The target is a HepT-like domain-containing protein from Eubacteriales.

Target sequence: MTRKQFTIIATRLKEELENIRSLCKELSDRGLTGSKKKIKSVLPPGDTFILRAIGSILHDFYVSVENIFETVAREIDESIPTGEHWHRELLLRMVLDIPEVRPPLLSRETAGKLDEFRAFRHVFRNVYGFNLSPDRIVDLVNRLIHTADCLEQEVHTFIQTMKKVMPGE

Starting minibinder: MDIIDRIEEYAKKNKTPDTYWDAWDWFEENLDKMSPEEMLRMFDILFDLADALLKNGLSAFDRYFARQ

All the structures here come from a model and all the binding effects are predicted from them, so nothing has been measured.

## Design 1: position 45

We begin by changing the binder's isoleucine 45 to valine, and predicted binding is weaker. Neither side chain at this position in helix 3 keeps a steady contact with the target. Elsewhere, the binder's Glu28 loses its salt bridge to target Arg118. Removing a methylene group may disturb the binder's own packing, but the contacts don't establish that. The starting sequence remains our working design.

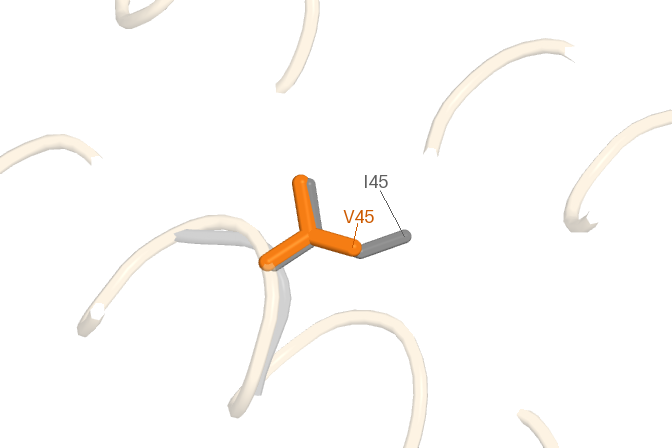
Isoleucine 45 to valine, with the old side chain gray and the new one orange; target residues, blue in these close-ups, are too distant to appear here. Here and below, any dashes link polar atoms that lie close in one sampled model; some don't hold up in repeat predictions, and the text doesn't count them.

## Design 2: positions 20, 25, 65 and 68

Next we change tyrosine 20 to serine, aspartate 25 to glutamine, phenylalanine 65 to threonine and glutamine 68 to arginine. This scores far below the working design.

The model cannot place the variant reliably, so we can only look at what is given up. In helix 2, Tyr20 hydrogen-bonds to target Asp115, and Asp25 forms a salt bridge with target Arg88. In the binder's tail, Phe65 rests on the target's Val95, Leu96 and Arg108, while Gln68 has no steady partner. Losing two rings and a charge pair could well be costly, though we can't divide the blame.

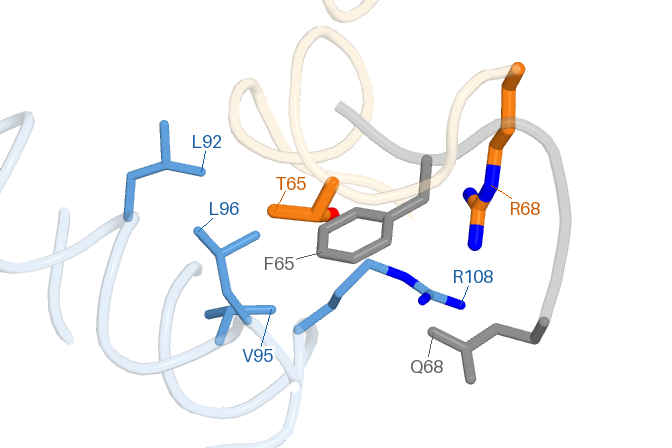
Phenylalanine 65 to threonine and glutamine 68 to arginine, with target Leu92, Val95, Leu96 and Arg108.

## Design 3: positions 31, 36, 43 and 48

Now take leucine 31 to serine, proline 36 to leucine, phenylalanine 43 to leucine and aspartate 48 to tyrosine. The predicted effect is strongly negative, and the binding geometry is again uncertain.

In the working design, Leu31 in helix 2 leans on target His122. Along helix 3, Pro36 grazes target Val127, Phe43 sits against the target's Ala119, Phe120, Val123 and Arg136, and Asp48 pairs with that arginine. Leucine may fill the largely hydrophobic patch less well than a ring does, and tyrosine cannot supply aspartate's charge. We keep none of these changes.

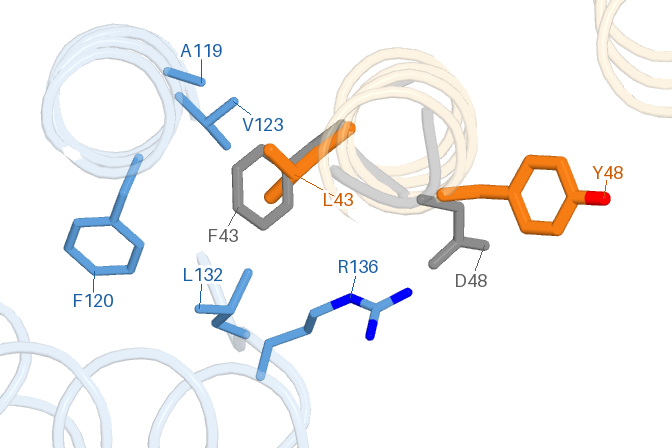
Phenylalanine 43 to leucine and aspartate 48 to tyrosine, laid onto the earlier pose beside target Ala119, Phe120, Val123, Leu132 and Arg136.

## Design 4: positions 40 and 65

Changing leucine 40 to phenylalanine and phenylalanine 65 to methionine is predicted to weaken binding greatly. Leu40, in helix 3, only brushes the target's Val123 and Asn131, and a ring might be awkward to fit there. Methionine at 65 stays hydrophobic but lacks the flat face that lies on target Val95 and Leu96. With no trustworthy pose, both explanations are guesses.

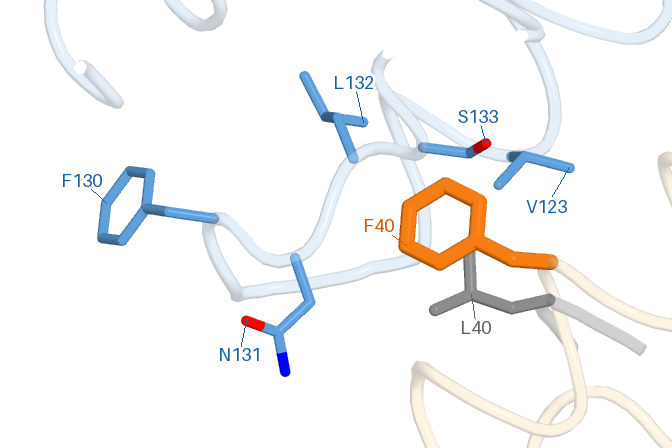
Leucine 40 to phenylalanine, near target Val123, Phe130, Asn131, Leu132 and Ser133.

## Design 5: positions 25, 39, 59 and 62

Here we have aspartate 25 to valine, methionine 39 to leucine, serine 59 to tryptophan and aspartate 62 to tyrosine. Predicted binding is much weaker, and the model settles on no dependable arrangement.

Notice the charges we remove: Asp25 pairs with target Arg88, and Asp62, in helix 4, with target Arg108. Ser59, in the loop before helix 4, hydrogen-bonds to the backbone of Arg108, and Met39 in helix 3 covers the target's Asn126 and Val127. Replacing small polar partners of arginines with hydrophobic groups is a plausible source of the loss.

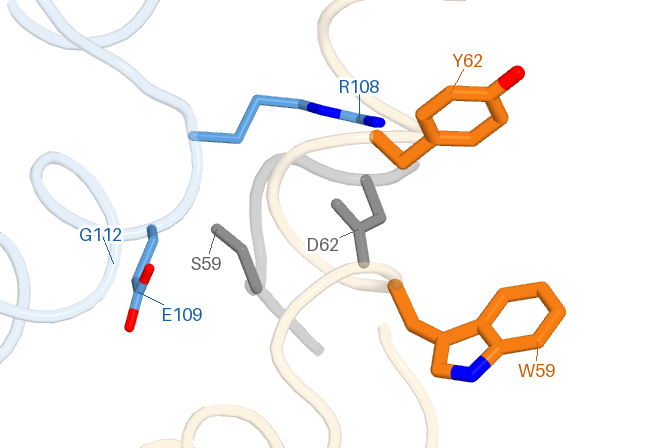
Serine 59 to tryptophan and aspartate 62 to tyrosine, laid onto the earlier pose near target Arg108, Glu109 and Gly112.

## Design 6: positions 36 and 65

With proline 36 to valine and phenylalanine 65 to isoleucine, the design scores below the working one. Val36 makes fuller contact with target Val127 than proline does, but Ile65 has no steady hold on the target. The binder's Trp24 and Glu28 also let go of target Arg118, and its Ala50 leaves target Glu116. One reading is that the shorter, branched side chain cannot stand in for the ring at 65, and the gain at 36 doesn't compensate.

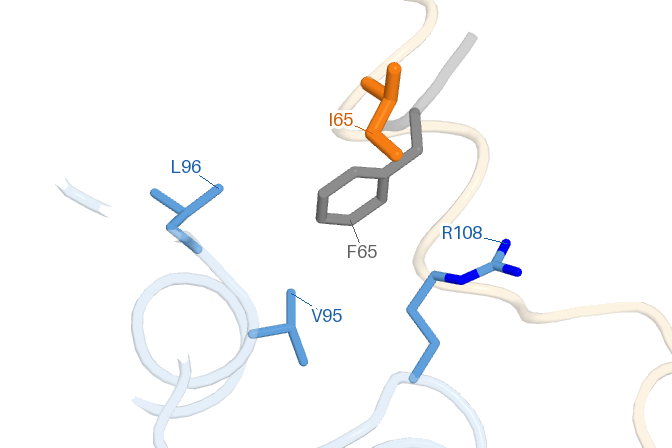
Phenylalanine 65 to isoleucine, with target Val95, Leu96 and Arg108.

## Design 7: positions 59 and 68

The pairing of serine 59 to aspartate and glutamine 68 to tryptophan is predicted to be very damaging. You might expect an aspartate to pair with target Arg108, yet Asp59 loses serine's contacts and makes no lasting new ones. Nearby target Glu109 may repel it. The terminal Trp68 does reach target Leu96, and the binder's Leu40 gains target Leu132, while its Phe61 loses target Leu91. New contacts alone don't guarantee a better prediction, and we stay with the starting sequence.

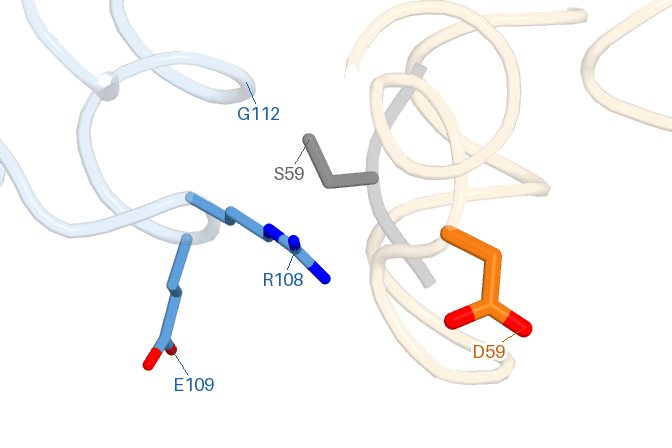
Serine 59 to aspartate, with target Arg108, Glu109 and Gly112.

## Design 8: positions 27, 47, 48 and 65

We turn to phenylalanine 27 to tyrosine, phenylalanine 47 to tyrosine, aspartate 48 to glycine and phenylalanine 65 to methionine. The result scores far below the working design and has no reliable pose.

Phe27 in helix 2 lies against target His122, and Phe47 in helix 3 spans the target's Glu116, Arg136, Asp139, Leu140 and Arg143. Each now has a hydroxyl to accommodate. Glycine removes the salt bridge from 48 to target Arg136 and tends to destabilize a helix, and the ring at 65 is gone again. Any of these could contribute.

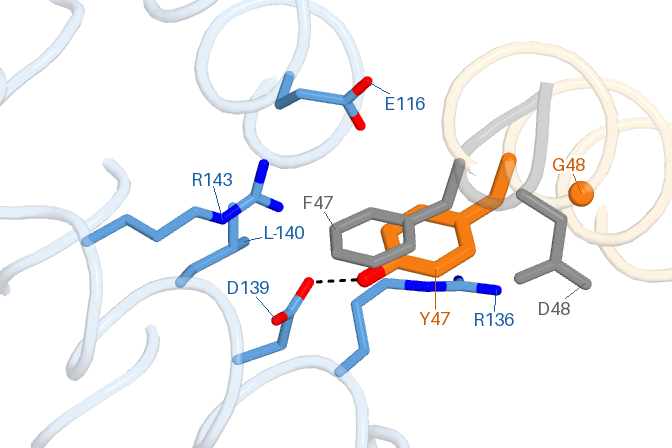
Phenylalanine 47 to tyrosine and aspartate 48 to glycine, with target Glu116, Arg136, Asp139, Leu140 and Arg143.

## Design 9: positions 31, 40, 47 and 59

Now consider leucine 31 to threonine, leucine 40 to isoleucine, phenylalanine 47 to methionine and serine 59 to threonine. Predicted binding is stronger, and this becomes the working design.

Thr31 keeps the packing on target His122 and adds a hydrogen bond, as suits a polar ring. Ile40 settles against the target's Asn131 and Leu132. Met47 covers less than phenylalanine, touching the target's Glu116 and Ala119, and Thr59 gives up the backbone hydrogen bond and only skims target Arg108 and Glu109. The gains at 31 and 40 are tempting explanations, but the credit belongs to the group.

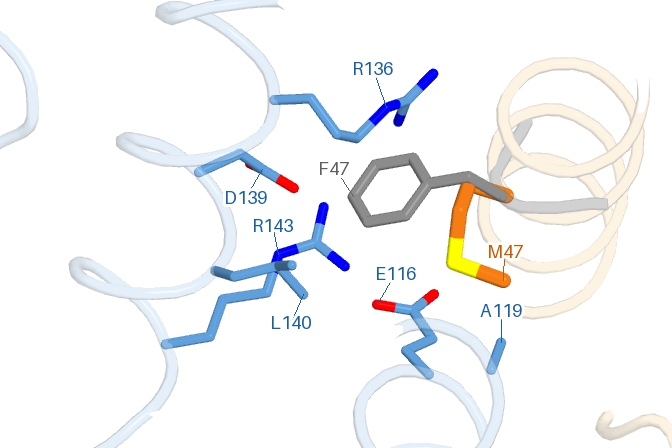
Phenylalanine 47 to methionine, with target Glu116, Ala119, Arg136, Asp139, Leu140 and Arg143.

## Design 10: positions 25, 31, 44 and 64

On that background come aspartate 25 to serine, threonine 31 to serine, aspartate 44 to asparagine and tyrosine 64 to phenylalanine. Their predicted effect is strongly negative.

Salt bridges give way to hydrogen bonds, from Ser25 to target Arg88 and from Asn44, in helix 3, to target Arg136. Ser31 still hydrogen-bonds to target His122 but no longer packs against it, and Phe64 in helix 4 keeps tyrosine's contact with target Leu92. Lost charge pairing and packing may outweigh some new contacts elsewhere, although we can't tell which change matters.

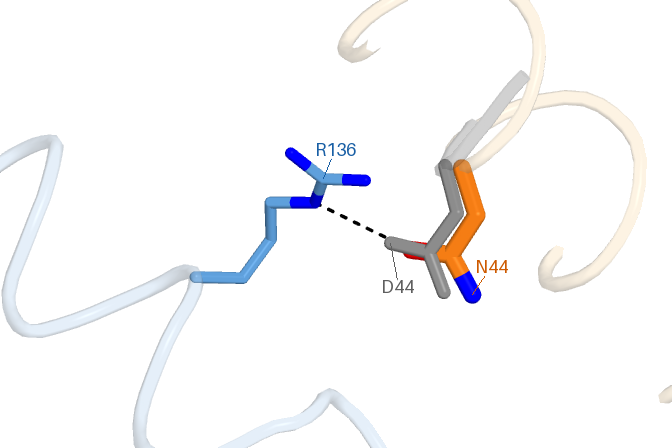
Aspartate 44 to asparagine, beside target Arg136.

## Design 11: position 43

Changing just phenylalanine 43 to aspartate is predicted to weaken binding sharply. Asp43 forms a salt bridge with target Arg136 and still touches Val123, but abandons the target's Ala119, Phe120 and Leu132. Meanwhile the binder's Asp44 and Asp48 lose their own bridges to that arginine. We seem to have traded hydrophobic burial for a charge that merely competes with its neighbors, so Phe43 stays.

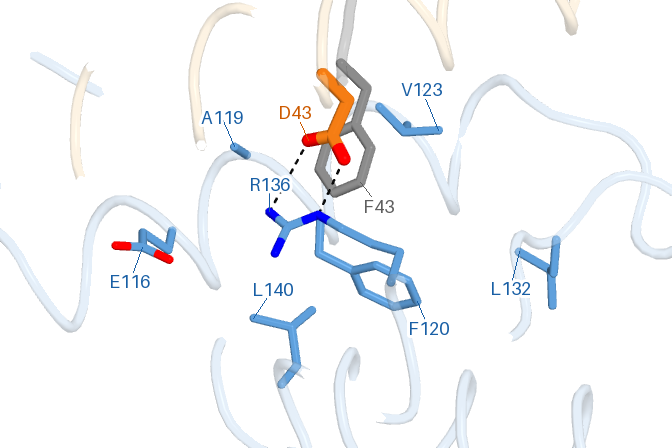
Phenylalanine 43 to aspartate, with target Glu116, Ala119, Phe120, Val123, Leu132, Arg136 and Leu140.

## Design 12: position 62

Aspartate 62 to glutamate scores below the working design. Both acids form a salt bridge with target Arg108, so the contacts don't account for the difference. Perhaps the longer side chain gives up more flexibility to make the same pair.

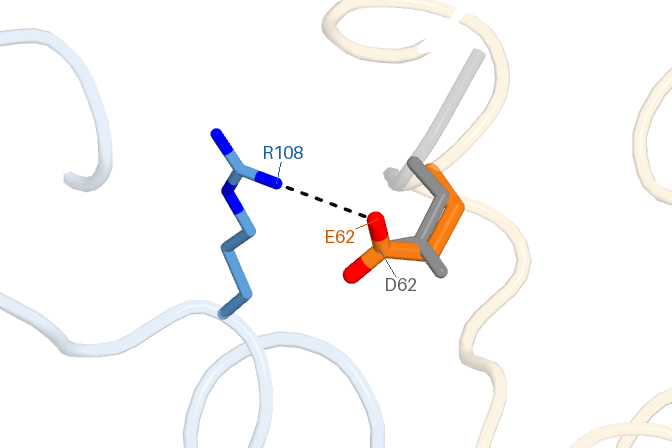
Aspartate 62 to glutamate, beside target Arg108.

## Design 13: position 61

When we change phenylalanine 61 to proline, predicted binding is weaker. The ring, in helix 4, lies across the target's Leu91, Leu92, Ala111, Gly112 and Asp115, whereas proline holds none of them. The binder's Trp21 picks up target Leu92, but its Thr31 stops packing on target His122. The vacated surface is a likely cause, and proline may also distort the helix.

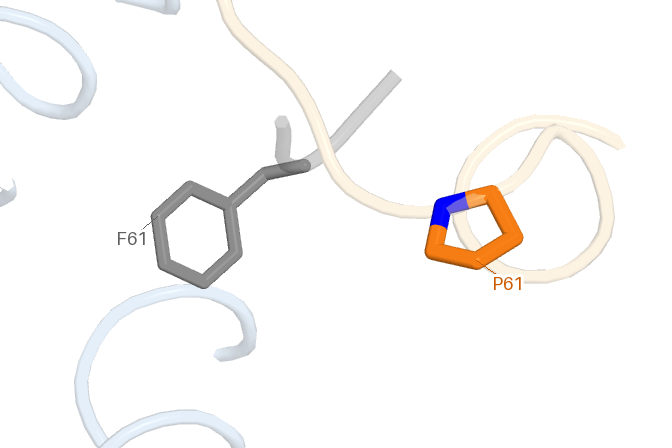
Phenylalanine 61 to proline, with the old binder laid onto the new pose and no target residue near enough to draw.

## Design 14: positions 44 and 54

Together, aspartate 44 to asparagine and leucine 54 to arginine are predicted to be advantageous, and we carry both forward.

Asn44 again hydrogen-bonds to target Arg136 in place of a salt bridge, so that change need not have caused the drop in design 10. In helix 3, Leu54 hardly reaches target Glu116, and Arg54 ends up near the like charge of target Arg143, which loses its bridge to the binder's Asp51. Elsewhere, the binder's Thr59 gains packing on target Glu109, and its Phe61 on target Arg108. That might help, but these mixed contacts don't clearly explain the gain.

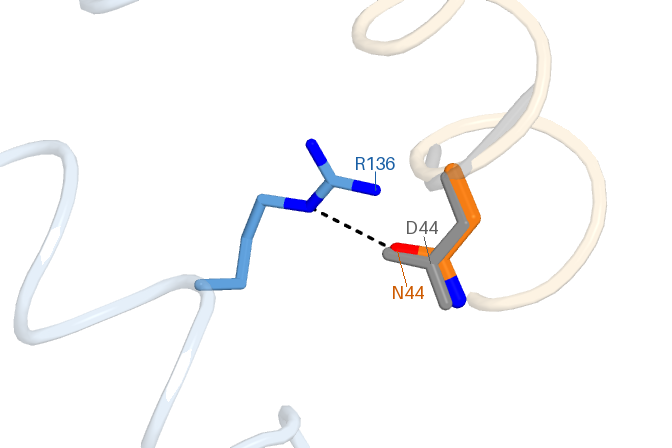
Aspartate 44 to asparagine, shown with target Arg136.

## Design 15: position 27

For phenylalanine 27 to leucine, the predicted effect is positive, giving us a new working design. Leucine keeps the contact with target His122 and drops one with Val123. The binder's Trp21 now packs on target Asp115, Trp24 hydrogen-bonds to that aspartate, and Thr31 reaches target Asn126. A smaller side chain may let helix 2 seat better, even though the binder's Glu28 loses target Arg118 and its Met47 loses target Ala119 and Arg136.

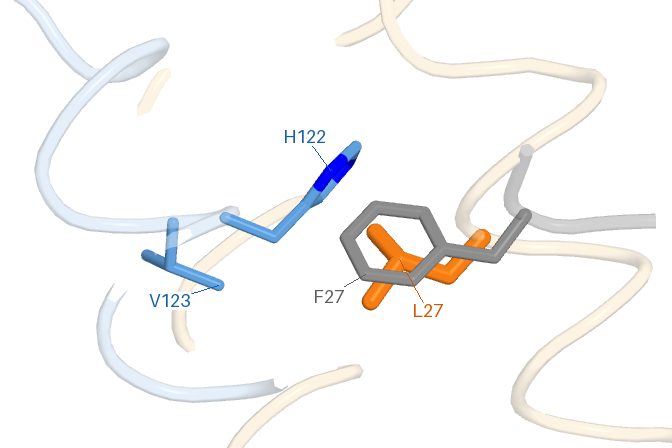
Phenylalanine 27 to leucine, with target His122 and Val123.

## Design 16: position 43

Phenylalanine 43 to threonine is predicted to be highly damaging. Of the ring's partners on the target, only Val123 remains. The binder's Met47 regains target Arg136, but Trp24 loses its hydrogen bond to target Asp115 and Thr31 leaves target His122. Since a neutral replacement fares badly too, the common problem with aspartate and threonine is probably the missing hydrophobic bulk.

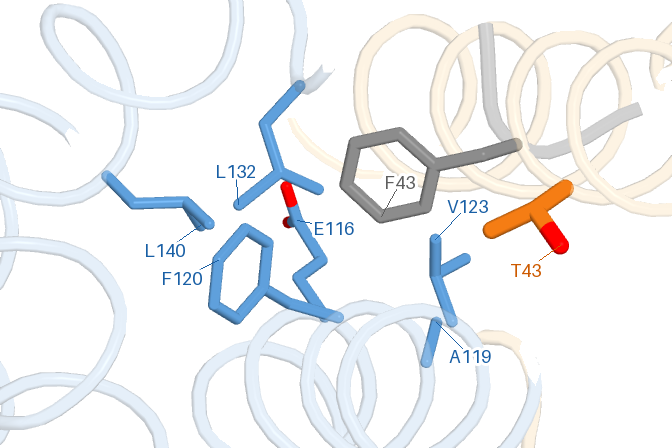
Phenylalanine 43 to threonine, with target Glu116, Ala119, Phe120, Val123, Leu132 and Leu140.

## What the target wants

Design 15 is the best overall, scoring far above the start with a confidently modelled interface. It carries Leu27, Thr31, Ile40, Asn44, Met47, Arg54 and Thr59.

Final sequence: MDIIDRIEEYAKKNKTPDTYWDAWDWLEENTDKMSPEEMIRMFNILMDLADALRKNGLTAFDRYFARQ

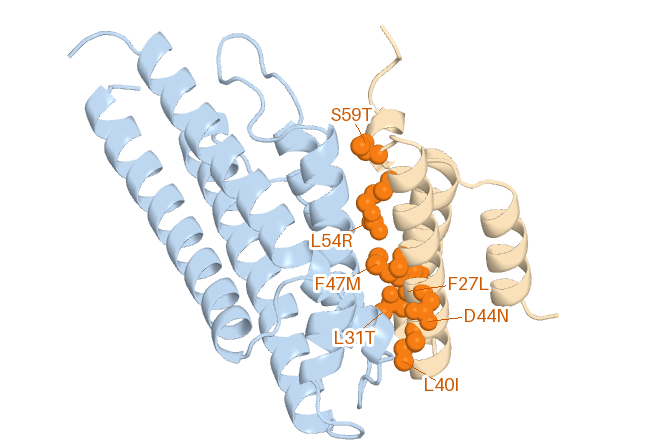
The whole final complex, with the target pale blue, the binder pale orange and side chains that differ from the start as orange spheres.

The predictions favor large hydrophobic rings at binder positions 43 and 61, the first on the target's Ala119, Phe120, Val123 and Leu132, the second around its Leu91 and Leu92. Phe65, on target Val95 and Leu96, also looks worth keeping, though it was never changed alone. Near target His122, they favor leucine over phenylalanine at 27, and threonine at 31 offers both packing and a hydrogen bond. The binder's Tyr20, Trp21 and Trp24 gather around target Asp115, but their individual worth is untested.

The target's arginines meet acids: binder Asp25 at Arg88, Asp48 at Arg136 and Asp62 at Arg108, where aspartate is preferred to glutamate. Neutral Asn44 can also serve at Arg136, and in the final model binder Arg54 pairs with target Glu116 despite lying near Arg143. The predictions argue against small or charged residues at 43, proline at 61, and assuming that a change is harmless because, as at 45, the residue has no steady contact with the target.